# Fitting a nanobody to a DNA-binding domain

How does a binder cover exposed nonpolar side chains when charged ones lie right beside them? This largely helical site mixes tryptophan, leucine, valine and methionine with acids, arginines and serines. Shielding the first group from water is generally favorable, while burying the second costs energy unless new polar partners are supplied.

The target is a methylated-DNA-[protein]-cysteine S-methyltransferase DNA binding domain-containing protein from Dermabacteraceae, and the binder is a 124-residue nanobody. None of these designs has been made or assayed, so every structure and binding effect is a computed prediction.

Target sequence, possibly one domain of the protein: MRMDDLTVERVLRTVEAIPPGRVAGYGQIGAIAGAGPRLVGRIMREWGSSVPWWRVTSHVGTVAPPLRARAFERWADEEITVRPDGGGCRMREAGADLDALREAANAAWADLPAPAADA

Starting nanobody: QVQLQESGGGLVQPGSSLRLSCAASGFTFRFAAMHWVRQAPGKGPEWVSSISGYRGKTNYATSVKGRFSISRDNPSKTLYLQMNSLRPEDSAVYYCARATGIGGGDDDLDGLYRGQGTQVTVSS

Predicted structure:
């Protein structure tokens, strides 16, 4: 199945723009990139190894169980604290500044063609 | 269907250089993290290098850092490995590989889809 390449570009570049030490949820990334959270999840499942995938969580900071060991190892390097239940981080503490992320994502997109008109 | 075709291997003397190429088709090349993996006779596979899809961030195994250089040309869908200062211990079949999900890479070789490989033999 083929996804819209421009949407894939926007999602991946948004994830790349998440600063070290911060996380963003699938829905937050989608709101910035123009995609629903399920589509963001599919893009991450197919192409996520090209970007800092460990900085992407659920809306409440949860990491899927099979990814936890690898993600939390990277989180230790970036000083992201795992919450007491072991399932992820606290979004109040580790969540990225979404206004700053939107600005960084828009800057990262500057060389992409305008959406609908060129697709 | 995904296809990866390596070329450029050969028999060379220690200290020589070789450039490997990998022609890719059947997927959106620029989005894929690409890798080189090598396997010497009687040994398990060894990750060599990676390059991210569209930003071109590179990583190398300690054993090749400073001697090998990975690159890609997204318009031609081609991955390269420039191998300098070759040593006998670099002798192996070299595989071009793409990541097939979150986490495929140096810590998850099972998450890589490989081509058929090209033989590199470094012998005096």
């Amino acid at each position: 199945m083929r996804m819209d390449d421009l949407t894939v570009e926007r999602v991946l570049r948004t994830v790349e723009a998440i600063p070290p030490g911060r996380v963003a949820g699938y829905g937050q990334i989608g709101a910035i990139a123009g995609a629903g959270p399920r589509l963001v999840g599919r893009i991450m499942r197919e192409w996520g190894s090209s970007v800092p995938w460990w900085r992407v969580t659920s809306h409440v900071g949860t990491v899927a169980p099979p990814l936890r060991a690898r993600a939390f190892e990277r989180w230790a390097d970036e000083e992201i604290t795992v919450r007491p239940d072991g399932g992820g981080c606290r979004m109040r503490e580790a969540g990225a500044d979404l206004d700053a992320l939107r600005e960084a994502a828009n800057a990262a997109w500057a060389d992409l063609p305008a959406p609908a008109a060129d697709a | 269907q995904v296809q990866l075709q390596e070329s450029g291997g050969g028999l060379v003397q220690p200290g020589s250089s070789l450039r490997l190429s990998c022609a890719a088709s059947g997927f959106t090349f620029r989005f894929a993290a690409m890798h080189w993996v090598r396997q010497a006779p009687g040994k398990g596979p060894e990750w060599v290098s990676s390059i991210s899809g569209y930003r071109g961030k590179t990583n190398y195994a300690t054993s090749v850092k400073g001697r090998f250089s990975i690159s890609r040309d997204n318009p031609s869908k081609t991955l390269y490995l420039q191998m300098n200062s070759l040593r006998p211990e670099d002798s192996a079949v070299y595989y071009c590989a793409r990541a097939t999900g979150i986490g495929g890479g140096d810590d998850d070789l099972d998450g890589l889809y490989r081509g058929q490989g090209t033989q590199v033999t470094v012998s005096s």

Residues are numbered sequentially along each chain, without an antibody numbering scheme. Each design makes a swap in the reference, meaning the best design so far, and is compared with it.

## CDR1 and CDR3 against nonpolar side chains

What does R98D do in the binder's CDR3? Predicted affinity falls sharply. In the reference, R98 lies against target W47, and arginine's long chain and flat, positive tip are well suited to an aromatic ring. Aspartate is short and negative, so it probably loses that contact and may be repelled by nearby target E46. The variant has no reliable modelled pose in which to check this.

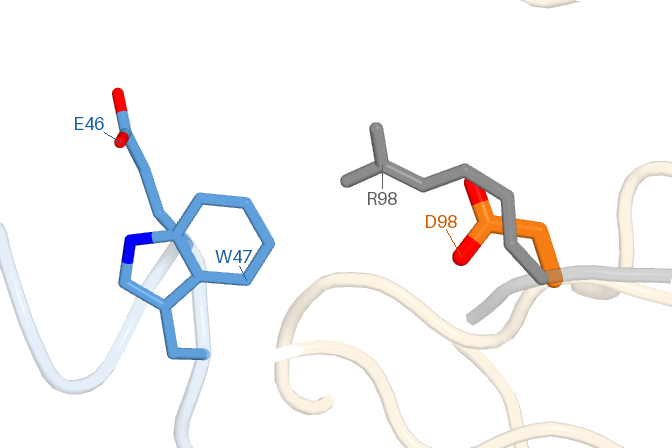
R98D is shown with the old side chain in gray, the new one in orange, and target E46 and W47 in blue. The close-ups each come from a single predicted structure, whose polar contacts are dashed; the discussion ignores those that don't recur across predictions.

How does F31Y fare in CDR1? It is predicted to be strongly deleterious. Binder F31 rests among target V8, L12 and W47 and the acidic D5 and E9, while its backbone hydrogen-bonds to target S50. Tyrosine adds only a hydroxyl, yet the binder can no longer be placed with confidence. There may be too little room for that group, or no suitable partner once it is buried.

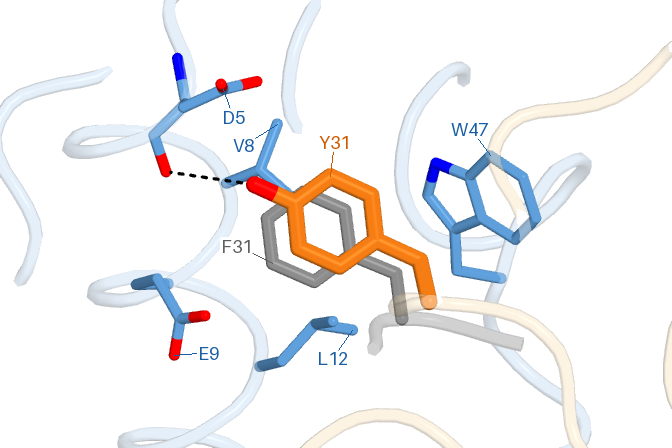
F31Y is shown with target D5, V8, E9, L12 and W47.

What follows from A32H, one position along? Computed binding goes down. The methyl group of binder A32 touches target W47, which binder T28, F31 and R98 also contact. A polar ring may crowd this cluster, although the position of the histidine variant is uncertain.

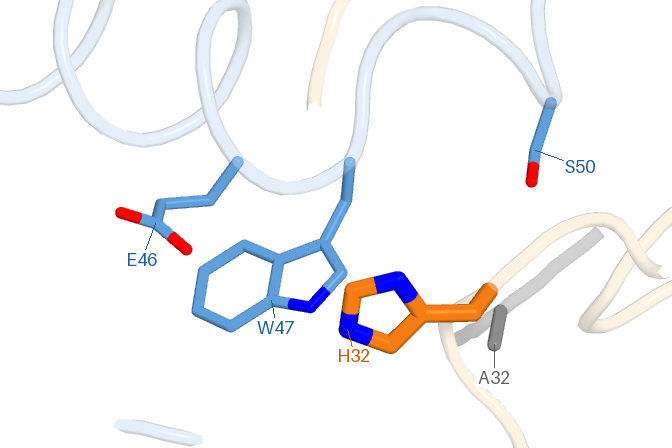
A32H appears beside target E46, W47 and S50.

What is the effect of I102G in CDR3? Predicted affinity is lower. Binder I102 covers a second patch, formed by target M44, R45, W53 and L67. Glycine has no side chain to cover it and makes a loop more flexible. Either could explain the loss, but no dependable pose emerges to distinguish them.

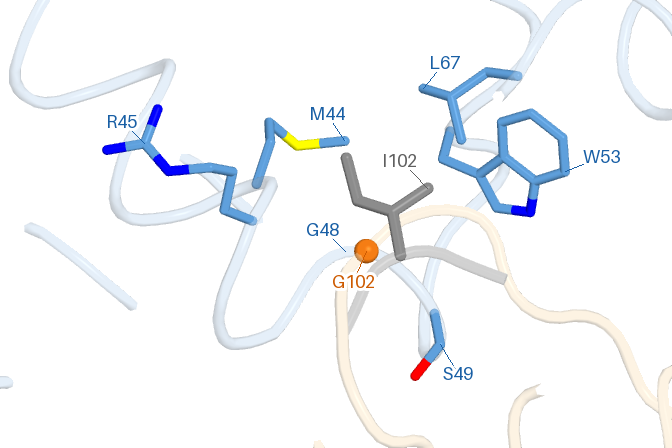
I102G is shown with target M44, R45, G48, S49, W53 and L67.

How does CDR1 respond to A32I? The swap is predicted to be deleterious. Isoleucine is nonpolar, like the alanine that meets target W47, but it is larger and branched, and its contacts cannot be modelled reliably. Since histidine also lowers predicted affinity here, size is a likelier problem than polarity.

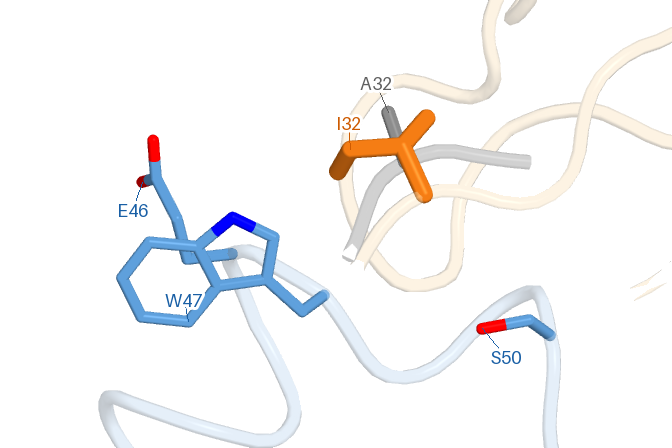
A32I is drawn with target E46, W47 and S50.

## CDR1 along target W47 and S50

What happens with F31N? Predicted affinity falls. Binder N31 still touches target W47, but lacks the phenylalanine's contacts with target D5, V8, E9 and L12 and its backbone hydrogen bond to target S50.

Elsewhere, binder R30 loses its salt bridge to target E9, binder A33 its backbone hydrogen bond to target S50, and binder R98 its contact with target W47. Binder R55 also comes close to target R13, another positive charge. The phenyl ring therefore seems to help position the surrounding loops as well as cover its own patch.

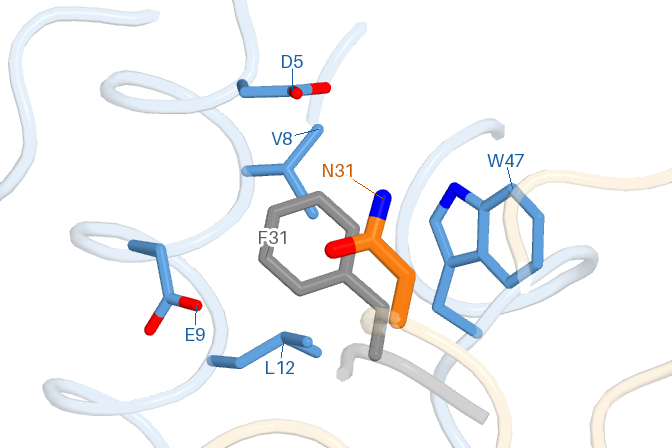
F31N appears with target D5, V8, E9, L12 and W47.

And what of F31I? Computed binding goes down steeply, and no trustworthy pose remains. Isoleucine keeps the nonpolar character but replaces a flat ring with a shorter, branched group. The space between target V8, L12 and W47 appears to select for shape as well as hydrophobicity.

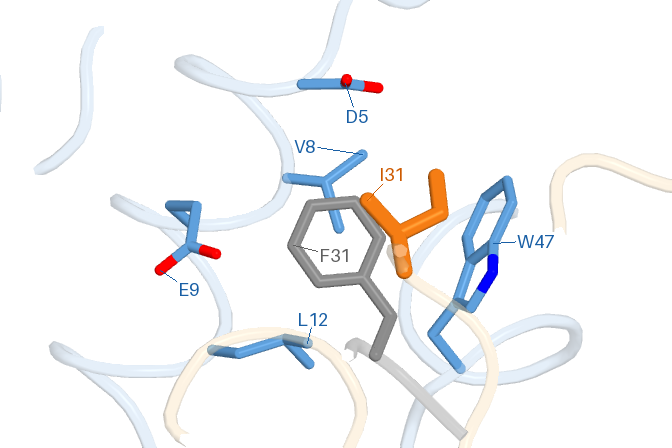
F31I is shown among target D5, V8, E9, L12 and W47.

Where does A33Y lead? Predicted affinity is lower. Binder A33 touches target S50 and hydrogen-bonds to it through the backbone. Tyrosine keeps both interactions and also reaches target S49. However, binder F31 loses contact with target E9 and L12, and binder R55 approaches the like-charged target R13. The added bulk may shift the binder enough to outweigh the local gain, and the starting nanobody remains the reference.

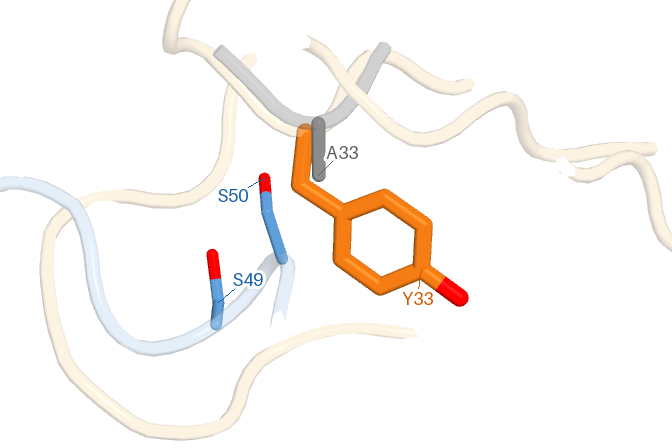
A33Y is drawn beside target S49 and S50.

## Polar margins at CDR2 and CDR3

What does T100S change in CDR3? It is predicted to be neutral. Binder T100 only grazes target R45, and the smaller serine makes no consistent target contact, so there is probably little to lose here. The backbone hydrogen bond from binder A33 to target S50 disappears without an evident cost. The swap is not kept.

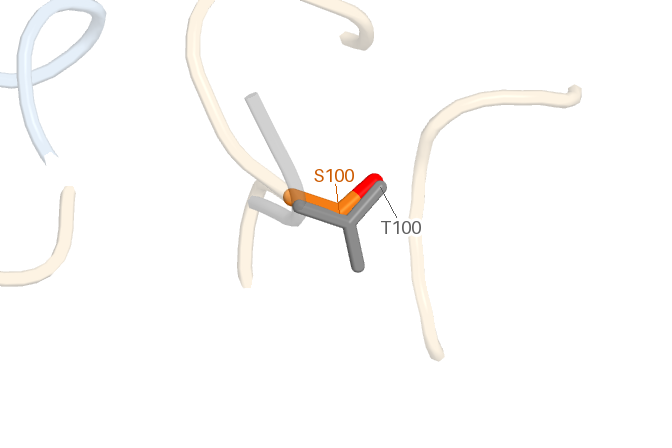
T100S is shown with no target residue close enough to draw.

How does S52T fare in CDR2? Predicted affinity rises, and this design becomes the reference. Serine and threonine both make only glancing contact with target S50, so the contacts do not explain the gain. Threonine keeps the hydroxyl and adds a methyl group that might steady the loop.

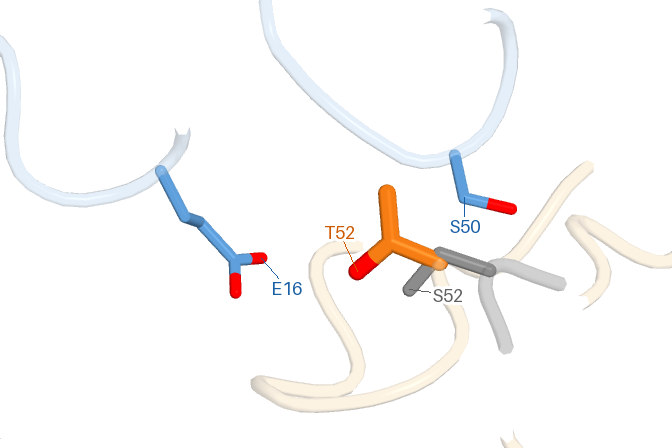
S52T appears with target E16 and S50.

With T52 in the binder, what does G104V do? Computed binding stays about level. In CDR3, G104 brushes target S49 and R70, whereas valine makes a backbone hydrogen bond to target S49. Binder D107 loses its salt bridges to target R70 and R74, while binder D108 gains one to target R70. These changes plausibly offset each other, and the reference keeps glycine.

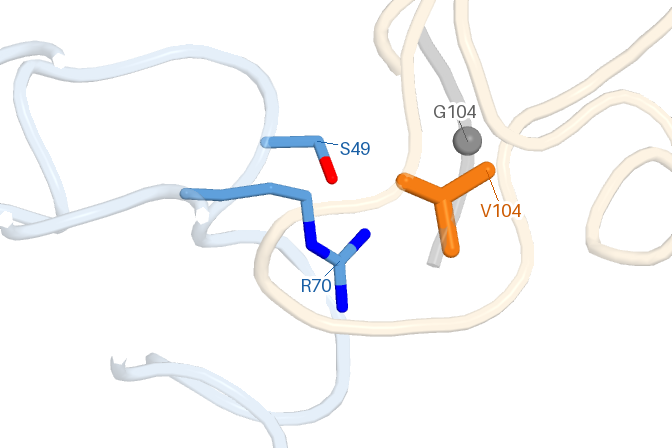
G104V is shown with target S49 and R70.

What comes of T100R? Predicted affinity is essentially unchanged. In this reference, binder T100 lies just within reach of target E46, but arginine forms no lasting contact with that acid or any other target residue. A nearby opposite charge does not guarantee a salt bridge.

Elsewhere, binder Y54 trades a hydrogen bond to the backbone of target A108 for packing and a hydrogen bond with target E9. Binder A33 gains contact with target S49, and binder D107 loses its salt bridge to target R74. The swap is not carried forward.

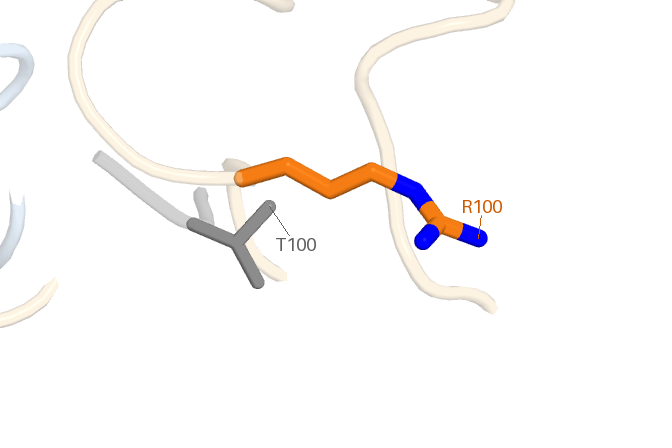
T100R is drawn without target residues, as none is near enough.

## Around target W47 and W53

How does A32V compare with the reference? Computed binding goes down. Valine touches target W47 as alanine does, but binder R98 loses both its contact with that ring and its salt bridge to target E46. Binder Y54 gains contact with target L12 and gives up its hydrogen bond to target A108. Together with the histidine and isoleucine results, this suggests that even modest extra bulk at binder position 32 disturbs its neighbors.

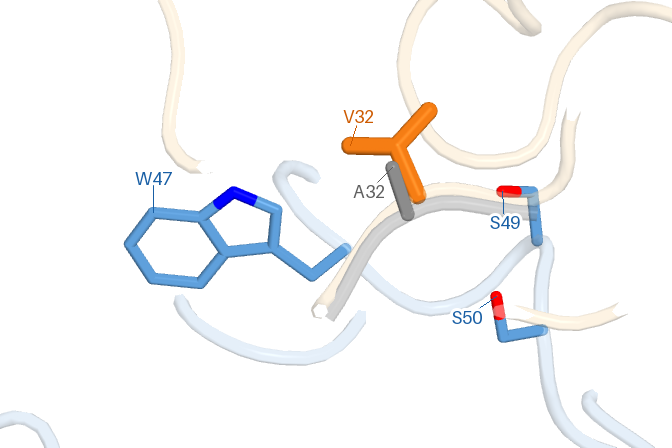
A32V appears beside target W47, S49 and S50.

What does I102W do at the CDR3 patch? It is predicted to be neutral. Here the reference isoleucine lies against target M44, G48, W53 and L67, with a backbone hydrogen bond to target R70. Tryptophan keeps target M44, W53 and L67 and adds target R45, but lacks the contact with target G48 and the hydrogen bond. Given the loss with glycine, this patch seems to need nonpolar cover without rewarding further size. Isoleucine stays.

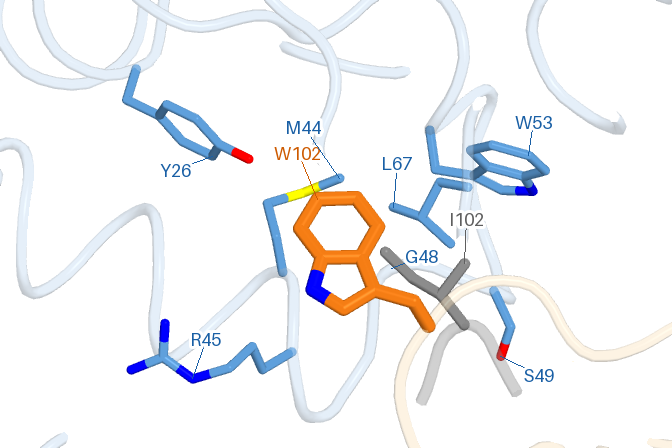
I102W is shown with target Y26, M44, R45, G48, S49, W53 and L67.

What does F31N do in a binder that carries S52T? Predicted affinity falls sharply. The reference phenylalanine contacts target D5, V8, L12 and W47 and bonds through its backbone to target S50, while the asparagine variant cannot be placed reliably. As before, a small polar amide is probably a poor substitute for the ring, and against this reference the penalty is larger.

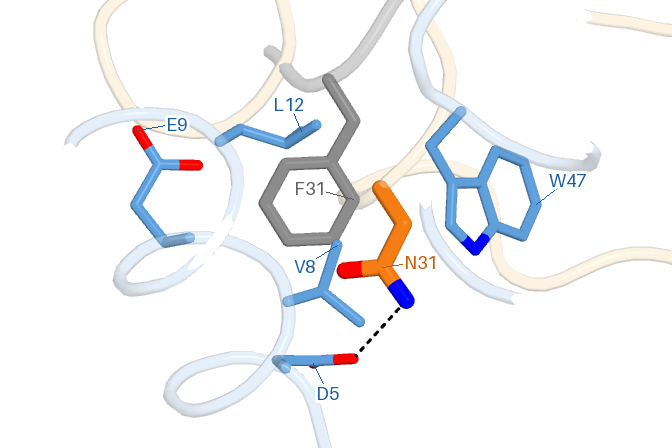
F31N is drawn with target D5, V8, E9, L12 and W47.

## CDR2 beside target E16

What is the effect of R55K? It is predicted to be beneficial, and the design becomes the reference. Lysine keeps the positive charge and, like arginine, lies against target E16. A new salt bridge to that glutamate comes from binder K57, and binder F27 gains contact with target W47. The hydrogen bond from binder Y54 to target A108 and the salt bridge from binder D107 to target R74 are lost. Lysine's slimmer tip may let the neighboring residues settle more favorably.

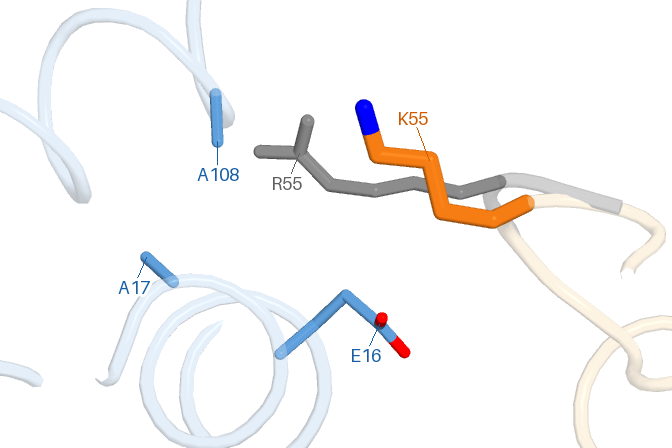
R55K appears with target E16, A17 and A108.

## The whole interface

The best design overall carries S52T+R55K. Its predicted affinity is much higher than that of the starting nanobody, and its interface is modelled with moderate confidence.

Final nanobody: QVQLQESGGGLVQPGSSLRLSCAASGFTFRFAAMHWVRQAPGKGPEWVSSITGYKGKTNYATSVKGRFSISRDNPSKTLYLQMNSLRPEDSAVYYCARATGIGGGDDDLDGLYRGQGTQVTVSS

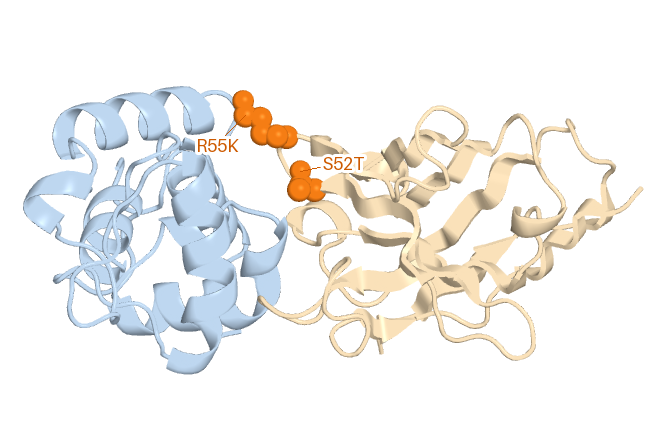
The final complex shows the target in pale blue and the binder in pale orange, with the side chains changed by S52T+R55K as orange spheres.

What does this target want from a binder? In CDR1, the predictions favor phenylalanine at position 31, set against target V8, L12 and W47, followed by small alanines at 32 and 33. In CDR3, they favor arginine at 98, which meets target W47 and E46, and a sizable nonpolar side chain at 102, where isoleucine or tryptophan covers target M44, W53 and L67. In CDR2, they favor threonine at 52 and lysine at 55, with binder K57 pairing with target E16.

The swaps tried at binder positions 100 and 104 make little predicted difference. The predictions argue against replacing binder F31 even with tyrosine, enlarging binder A32 or A33, putting aspartate in place of binder R98, or removing the side chain of binder I102.